Interviewer: What chemical problem does this site pose?

Designer: An antibody must fit helices that mix greasy and charged side chains, plus a polar loop. The target is a Flavobacterium protein containing a Cro/C1-type helix-turn-helix DNA-binding domain. Every structure and binding effect here is computed, not measured.

Interviewer: The target sequence is: MQSELDNIKETLTERIRILFMEQHNGNKLQFAKKVGCDEKTLRLVFDKNQGMTMNLFFKIAHALKVEPSELIKDLKIDFENDI

The starting antibody Fv is: VH: DVQLQESGPSLVKPSQTLSLTCSVTGDSNTNDAYSWIRKFPGNRLEYMGYVEGDGYTTYNPSLKSRISITRDTSKNQYYLDLNSVTTEDTATYYCANRAGDYWGQGTLVTVSA VL: DIVLTQSPATLSVTPGNSVSLSCRASQSGFALYHWYQQKSHESPRLLIKATKELMSGIPSRFSGSGSGTDFTLSINSVETEDFGMYFCQQVSLNDITFGGGTKLEIK

Backbone model:
């Protein structure tokens, strides 16, 4: 379960990173200002696979101008694989 | 306005290291990411990799063993080093911002004995 | 690697006619698809970002569409300045690739 959750989180983060790189040219400082968070927070999420709160997730989706549903689309949890 | 310009040798011998510089001028942002792309004879484009404002790099897996992309933010310059070149590395080399809306003019590098 | 197959390799057109250029990805997944133009002796120019977003300064006769693995660049009423190479690009996590290109030439 934990490694599976890490994979789902990593996939979500990578989707966000792709959009961020394309819209903001990799500029974490600029993006952090648009999101309303610290640049360090983005580095922890992108580079250290730190989880994000739902509040941060929605702020990121808003800053990227993408529906939150599109970011999580087709992410699957294996309900048969509990910890 | 951001302007990019590639510079370096136009001729490199096989087995040597190809070293290029991208100079960024104008309203540049040192937190931006910058990329290297090359175009082979026959019009095939290959994305080589990019470096982020904090020095984090992402490389094309096919080049990962011999590529290095670095930056000097004080000079606003970005560097490509490609080791152990062969004639198959003959191409026009471009630098661009990561988003791809600003490109340098390109520089032809020929690898031949 | 995601392979992008562009077709046709060469497209001959009389100015004033409309054309569509195809880009097909070898596999599906979360990725962005872009279109570049490259004329003789020029650097690539980004025309369309993320399938359909027309870049500033690009004429409205250019448009993009597609989903899944099939993407199209359309040029409505081709003009003489439109001749040149067109490349699609996909951007996924650690895999950024270009198609082989379509040459648009005068008929």
């Amino acid at each position: 379960m934990q490694s599976e959750l890490d994979n789902i989180k990593e996939t979500l983060t990578e989707r966000i990173r792709i959009l961020f790189m394309e819209q903001h040219n990799g500029n974490k400082l600029q993006f952090a200002k648009k999101v309303g968070c610290d640049e360090k927070t983005l580095r922890l999420v992108f580079d250290k696979n730190q989880g994000m709160t739902m509040n941060l997730f929605f702020k990121i989706a808003h800053a990227l101008k993408v529906e939150p549903s599109e970011l999580i689309k087709d992410l699957k949890i294996d309900f048969e694989n509990d910890i | 306005d951001v302007q990019l310009q590639e510079s370096g040798p136009s001729l490199v011998k096989p087995s040597q290291t190809l070293s290029l510089t991208c100079s960024v001028t104008g309203d540049s942002n040192t937190n931006d990411a910058y990329s290297w792309i090359r175009k082979f004879p026959g019009n095939r484009l290959e994305y080589m990799g990019y470096v982020e404002g904090d020095g984090y790099t992402t490389y094309n897996p096919s080049l990962k063993s011999r590529i290095s992309i670095t930056r000097d933010t004080s000079k606003n310059q970005y560097y490509l080093d490609l080791n152990s070149v062969t004639t198959e590395d003959t191409a026009t080399y471009y630098c661009a911002n990561r988003a791809g809306d600003y490109w340098g003019q390109g520089t032809l590098v020929t690898v031949s004995a | 690697d995601i392979v992008l197959t562009q077709s046709p390799a060469t497209l001959s057109v009389t100015p004033g006619n409309s054309v569509s250029l195809s880009c097909r990805a070898s596999q599906s997944g979360f990725a962005l698809y872009h279109w570049y133009q490259q004329k003789s002796h020029e650097s690539p120019r980004l025309l369309i970002k993320a399938t359909k977003e027309l870049m500033s300064g690009i004429p409205s006769r250019f448009s993009g569409s597609g989903s899944g693995t099939d993407f199209t660049l359309s040029i409505n009423s081709v003009e003489t300045e439109d001749f040149g190479m067109y490349f699609c690009q996909q951007v996924s996590l650690n895999d950024i690739t270009f198609g082989g290109g379509t040459k648009l030439e005068i008929k």

Numbering is sequential along each chain, and residues without a heavy-chain or light-chain label are the target's. What about light-chain Leu32Met/Val91Ala?

Designer: The leucine lies against Ile18, Leu19 and Glu22, the valine against Glu22. The predicted effect is neutral. Methionine retains Leu19 and Glu22, while alanine only grazes Ile18, suggesting some tolerance here. Neither mutation is kept.

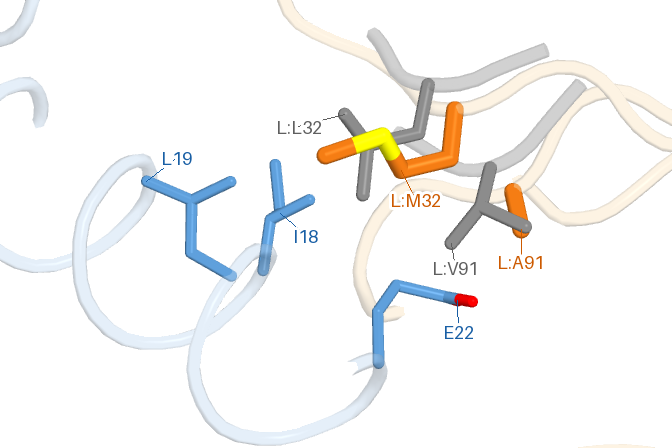
Light-chain Leu32Met/Val91Ala beside Ile18, Leu19 and Glu22, with old side chains gray, new ones orange and target residues blue. The close-ups each come from a single predicted structure, whose polar contacts are dashed; the description keeps to bonds found in a majority of the models.

Interviewer: And heavy-chain Asp32Thr with light-chain Lys49Asn?

Designer: The aspartate hydrogen-bonds to loop residues Asn25 and Asn27, the lysine to Glu22's backbone. The modelled interface deteriorates. Asparagine still bonds to Glu22, but threonine merely touches Asn25. Weaker loop bonding may contribute, though either mutation could be responsible.

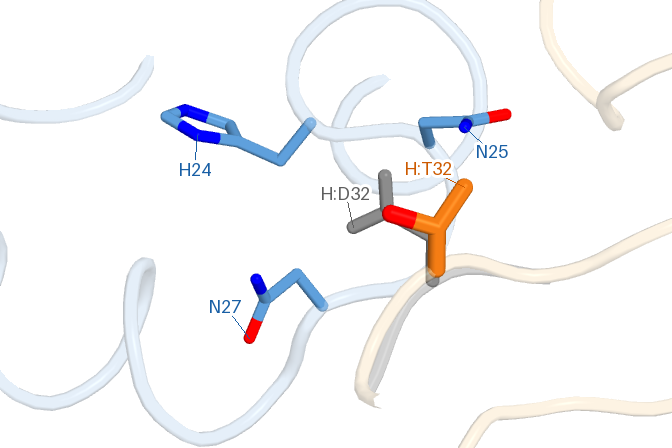
Heavy-chain Asp32Thr near His24, Asn25 and Asn27.

Interviewer: How about heavy-chain Asp32Asn with light-chain Phe30Asp?

Designer: Alongside that loop-binding aspartate, this changes a CDR-L1 ring resting on Arg15, Ile18 and Leu19. The predicted effect is strongly negative, and no reliable binding arrangement emerges. A carboxylate probably suits that greasy patch poorly, but the mutations aren't separated.

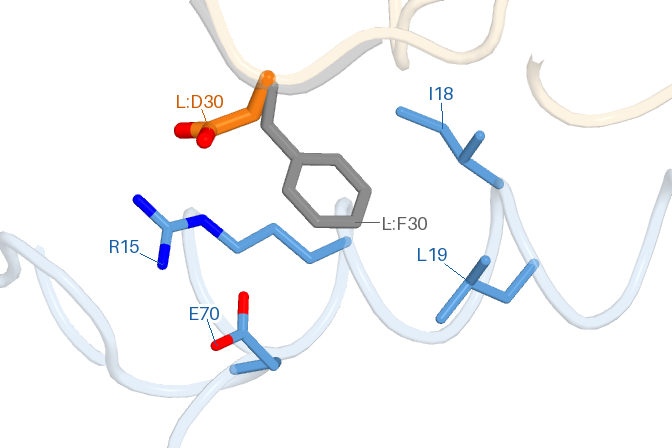
Light-chain Phe30Asp, overlaid on the earlier pose, near Arg15, Ile18, Leu19 and Glu70.

Interviewer: What happens with heavy-chain Asp54Ile/Arg98Asn?

Designer: The aspartate forms a salt bridge with Lys28. The CDR-H3 arginine forms one with Glu22 and contacts Met21 and Asn25. Here the modelled interface deteriorates. Isoleucine finds no lasting partner, and asparagine retains only a backbone bond to Asn25. Lost charge pairing or lost packing could explain it.

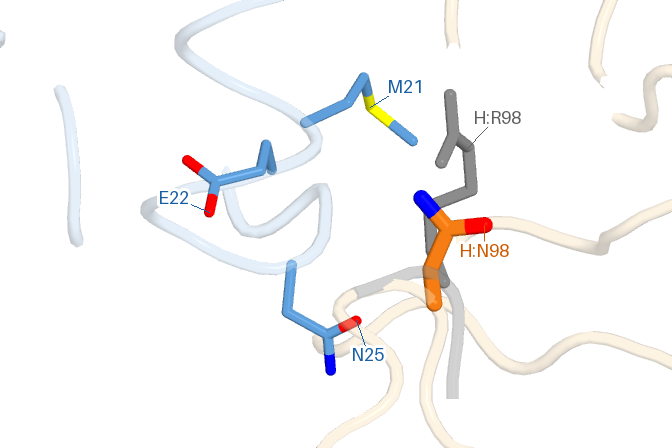
Heavy-chain Arg98Asn beside Met21, Glu22 and Asn25.

Interviewer: And light-chain Phe30Met alone?

Designer: This replaces the ring on Arg15, Ile18 and Leu19. The modelled interface deteriorates sharply, leaving the antibody's placement uncertain. Methionine is hydrophobic too, so the patch seems to need a broad, rigid surface.

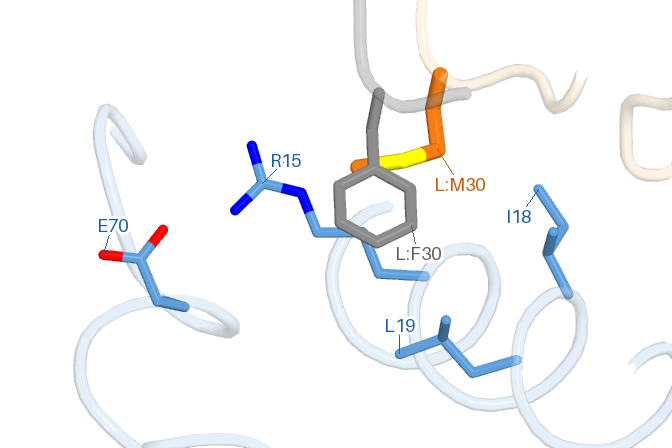
Light-chain Phe30Met near Arg15, Ile18, Leu19 and Glu70.

Interviewer: What does heavy-chain Asn31His do?

Designer: This CDR-H1 asparagine leans on Asn27. The predicted effect is negligible. Histidine reaches Leu29 as well, apparently to little benefit, so the starting antibody remains the best design so far.

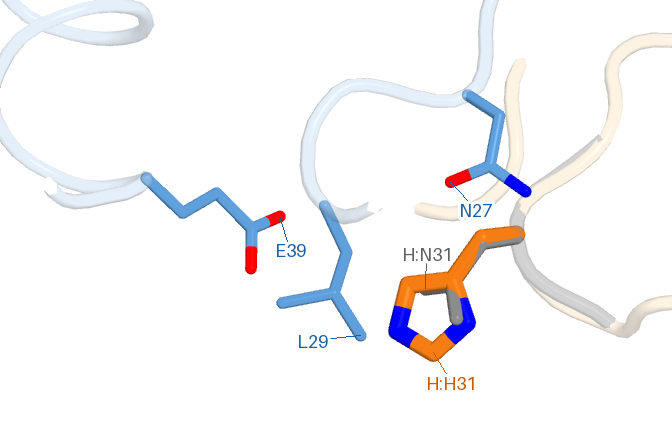
Heavy-chain Asn31His near Asn27, Leu29 and Glu39.

Interviewer: How does heavy-chain Arg98Val fare?

Designer: The arginine pairs with Glu22, touches Met21 and Asn25, and bonds to Asn25 through its backbone. The predicted effect is positive, making this the best design so far. Valine keeps the Met21 contact and backbone bond without the salt bridge. A compact hydrophobic group may suit Met21 better than a long, charged one.

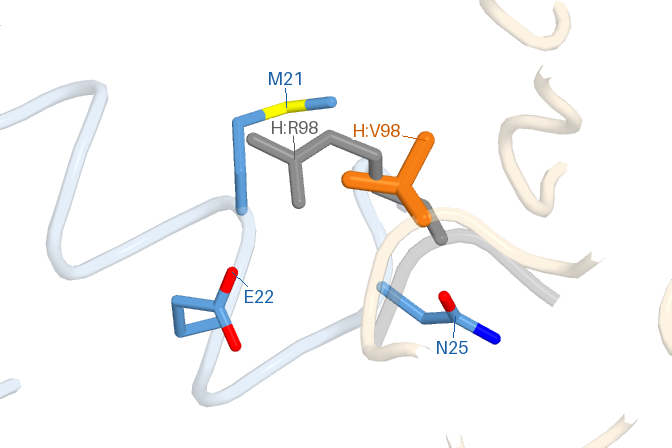
Heavy-chain Arg98Val beside Met21, Glu22 and Asn25.

Interviewer: On that design, what about heavy-chain Ala33Ser?

Designer: The alanine shares a backbone-to-backbone hydrogen bond with Asn25. The modelled interface holds level. Serine preserves that bond and adds one to Gly26's backbone, perhaps only repaying the cost of taking its hydroxyl out of water. Alanine stays.

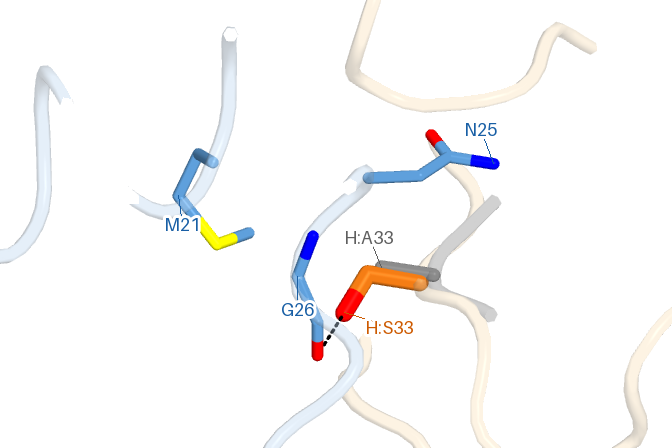
Heavy-chain Ala33Ser near Met21, Asn25 and Gly26.

Interviewer: And heavy-chain Asp32Asn with light-chain Phe30Leu?

Designer: The aspartate holds Asn25 and Asn27, while the ring covers Arg15, Ile18 and Leu19. The predicted effect is severely negative, with no dependable placement on the target. That echoes the methionine result, although the asparagine may contribute.

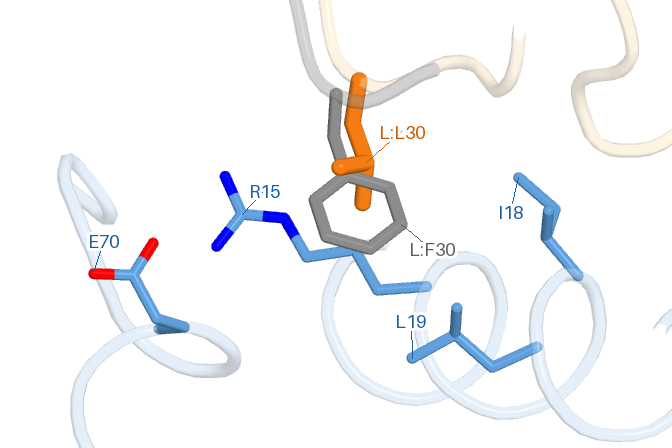
Light-chain Phe30Leu near Arg15, Ile18, Leu19 and Glu70.

Interviewer: What of heavy-chain Val98Leu with light-chain Phe30Gln?

Designer: The valine rests on Met21, the phenylalanine on its helical patch. For this candidate, the modelled interface deteriorates greatly. Leucine keeps valine's contacts. Glutamine hydrogen-bonds to Arg15 and touches Thr11 and Glu14, but leaves Ile18 and Leu19, which is the likelier cause.

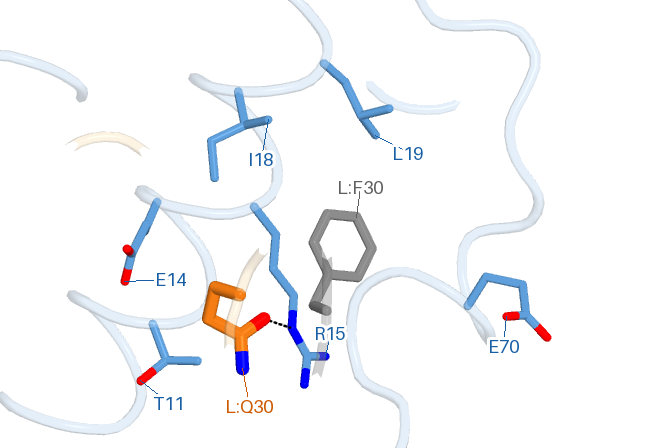
Light-chain Phe30Gln among Thr11, Glu14, Arg15, Ile18, Leu19 and Glu70.

Interviewer: And heavy-chain Asn31Ser with light-chain Phe30Val?

Designer: The asparagine now only brushes Gly26, Asn27 and Leu29, while the ring spans Arg15, Ile18 and Leu19. The predicted effect is strongly negative. Serine stays similarly peripheral. Valine meets Glu14 and Arg15, and is probably too small to cover the greasy pair.

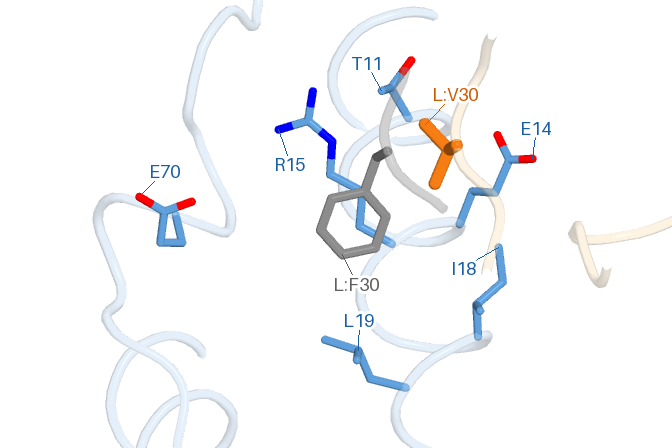
Light-chain Phe30Val among Thr11, Glu14, Arg15, Ile18, Leu19 and Glu70.

Interviewer: What comes of heavy-chain Glu52Ile?

Designer: This CDR-H2 glutamate bridges Arg17 and Lys28 and touches Met21, though it sits near the like-charged Asp47. The modelled interface deteriorates. Isoleucine contacts Met21 and Gly26, which apparently cannot replace the salt bridges, and heavy-chain bonds to Asn27 also shift.

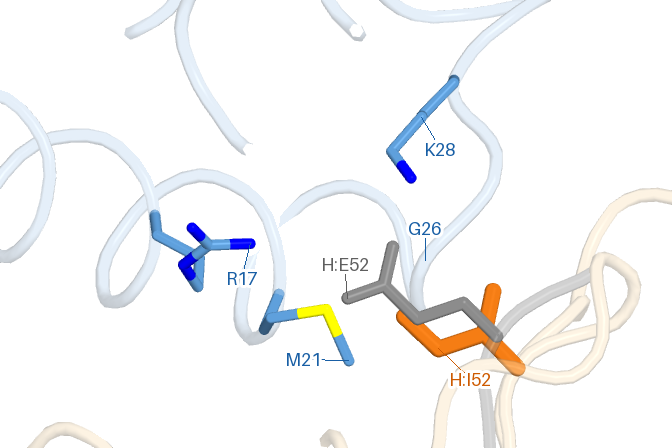
Heavy-chain Glu52Ile near Arg17, Met21, Gly26 and Lys28.

Interviewer: How about heavy-chain Asn29Asp with light-chain Phe30Trp?

Designer: The asparagine hydrogen-bonds to Asn27, and the ring lies over Arg15, Ile18 and Leu19. The modelled interface improves, and both mutations join the best design so far. Aspartate keeps the Asn27 bond. Tryptophan covers the same patch and adds a hydrogen bond to Glu70's backbone. Its larger ring and NH donor plausibly help, though neither mutation is tested alone.

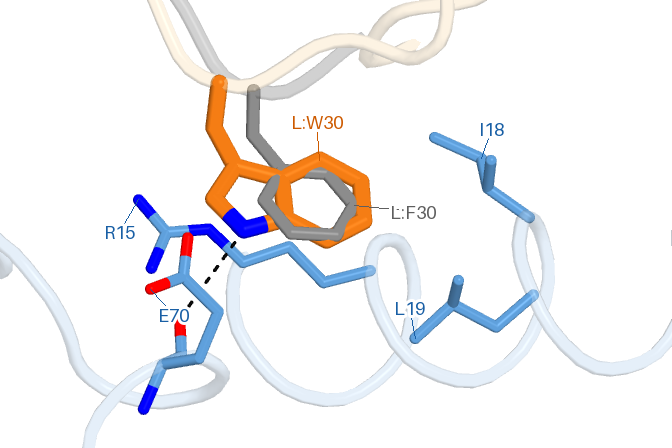
Light-chain Phe30Trp near Arg15, Ile18, Leu19 and Glu70.

Interviewer: And heavy-chain Asp32Tyr with light-chain Leu93Thr?

Designer: The aspartate touches Asn25 and bonds to Asn27, while the CDR-L3 leucine contacts Glu14. The predicted effect is positive, so both carry forward. Tyrosine lies against both asparagines and reaches a hydrogen bond with Gln30. Threonine still meets Glu14. Broader loop coverage may help, as may a more polar neighbour for that glutamate.

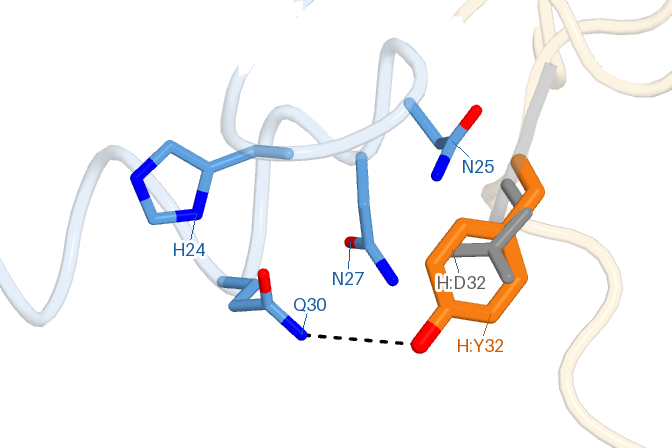
Heavy-chain Asp32Tyr near His24, Asn25, Asn27 and Gln30.

Interviewer: What about heavy-chain Tyr56Lys?

Designer: The tyrosine rests against Asp47. The modelled interface is essentially unchanged. Lysine forms a salt bridge with Asp47 but approaches the positive Arg17, and heavy-chain Asp54 loses its bridge to Lys28. These changes may cancel, and tyrosine stays.

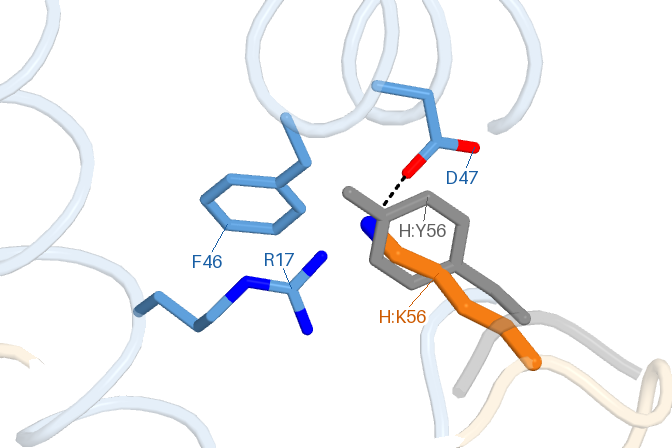
Heavy-chain Tyr56Lys near Arg17, Phe46 and Asp47.

Interviewer: Which design is best overall?

Designer: The one combining heavy-chain Asn29Asp/Asp32Tyr/Arg98Val with light-chain Phe30Trp/Leu93Thr. Its modelled interface improves greatly over the start and is predicted with confidence.

Its sequences are: VH: DVQLQESGPSLVKPSQTLSLTCSVTGDSDTNYAYSWIRKFPGNRLEYMGYVEGDGYTTYNPSLKSRISITRDTSKNQYYLDLNSVTTEDTATYYCANVAGDYWGQGTLVTVSA VL: DIVLTQSPATLSVTPGNSVSLSCRASQSGWALYHWYQQKSHESPRLLIKATKELMSGIPSRFSGSGSGTDFTLSINSVETEDFGMYFCQQVSTNDITFGGGTKLEIK

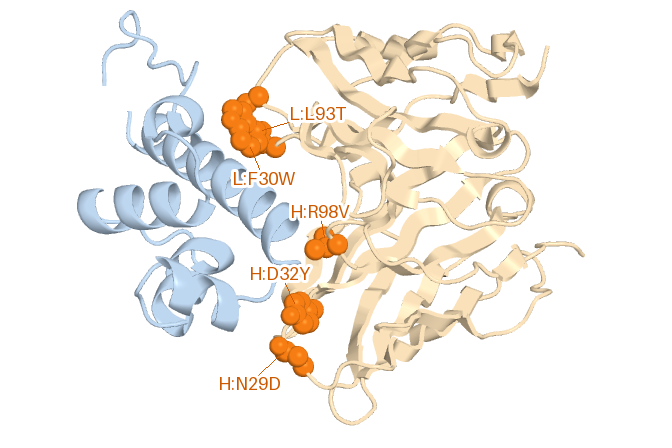
The final complex, with the target pale blue, the antibody pale orange and mutated side chains as orange spheres.

Interviewer: What does this target want from a binder?

Designer: The predictions favor a large aromatic at light-chain 30 over Arg15, Ile18 and Leu19. They favor compact, hydrophobic valine at heavy-chain 98 against Met21, and an acid at heavy-chain 52 between Arg17 and Lys28, with heavy-chain Asp54 alongside.

At the loop, the best model holds Asn25 through the backbones of heavy-chain 33, 98 and 99, bonds to Asn27 through heavy-chain Asp29, and reaches Gln30 with heavy-chain Tyr32.

They argue against non-aromatic residues at light-chain 30 and against trading the heavy-chain 52 charge for grease. Nor is an extra polar contact automatically a predicted gain, as serine at heavy-chain 33 and lysine at heavy-chain 56 show.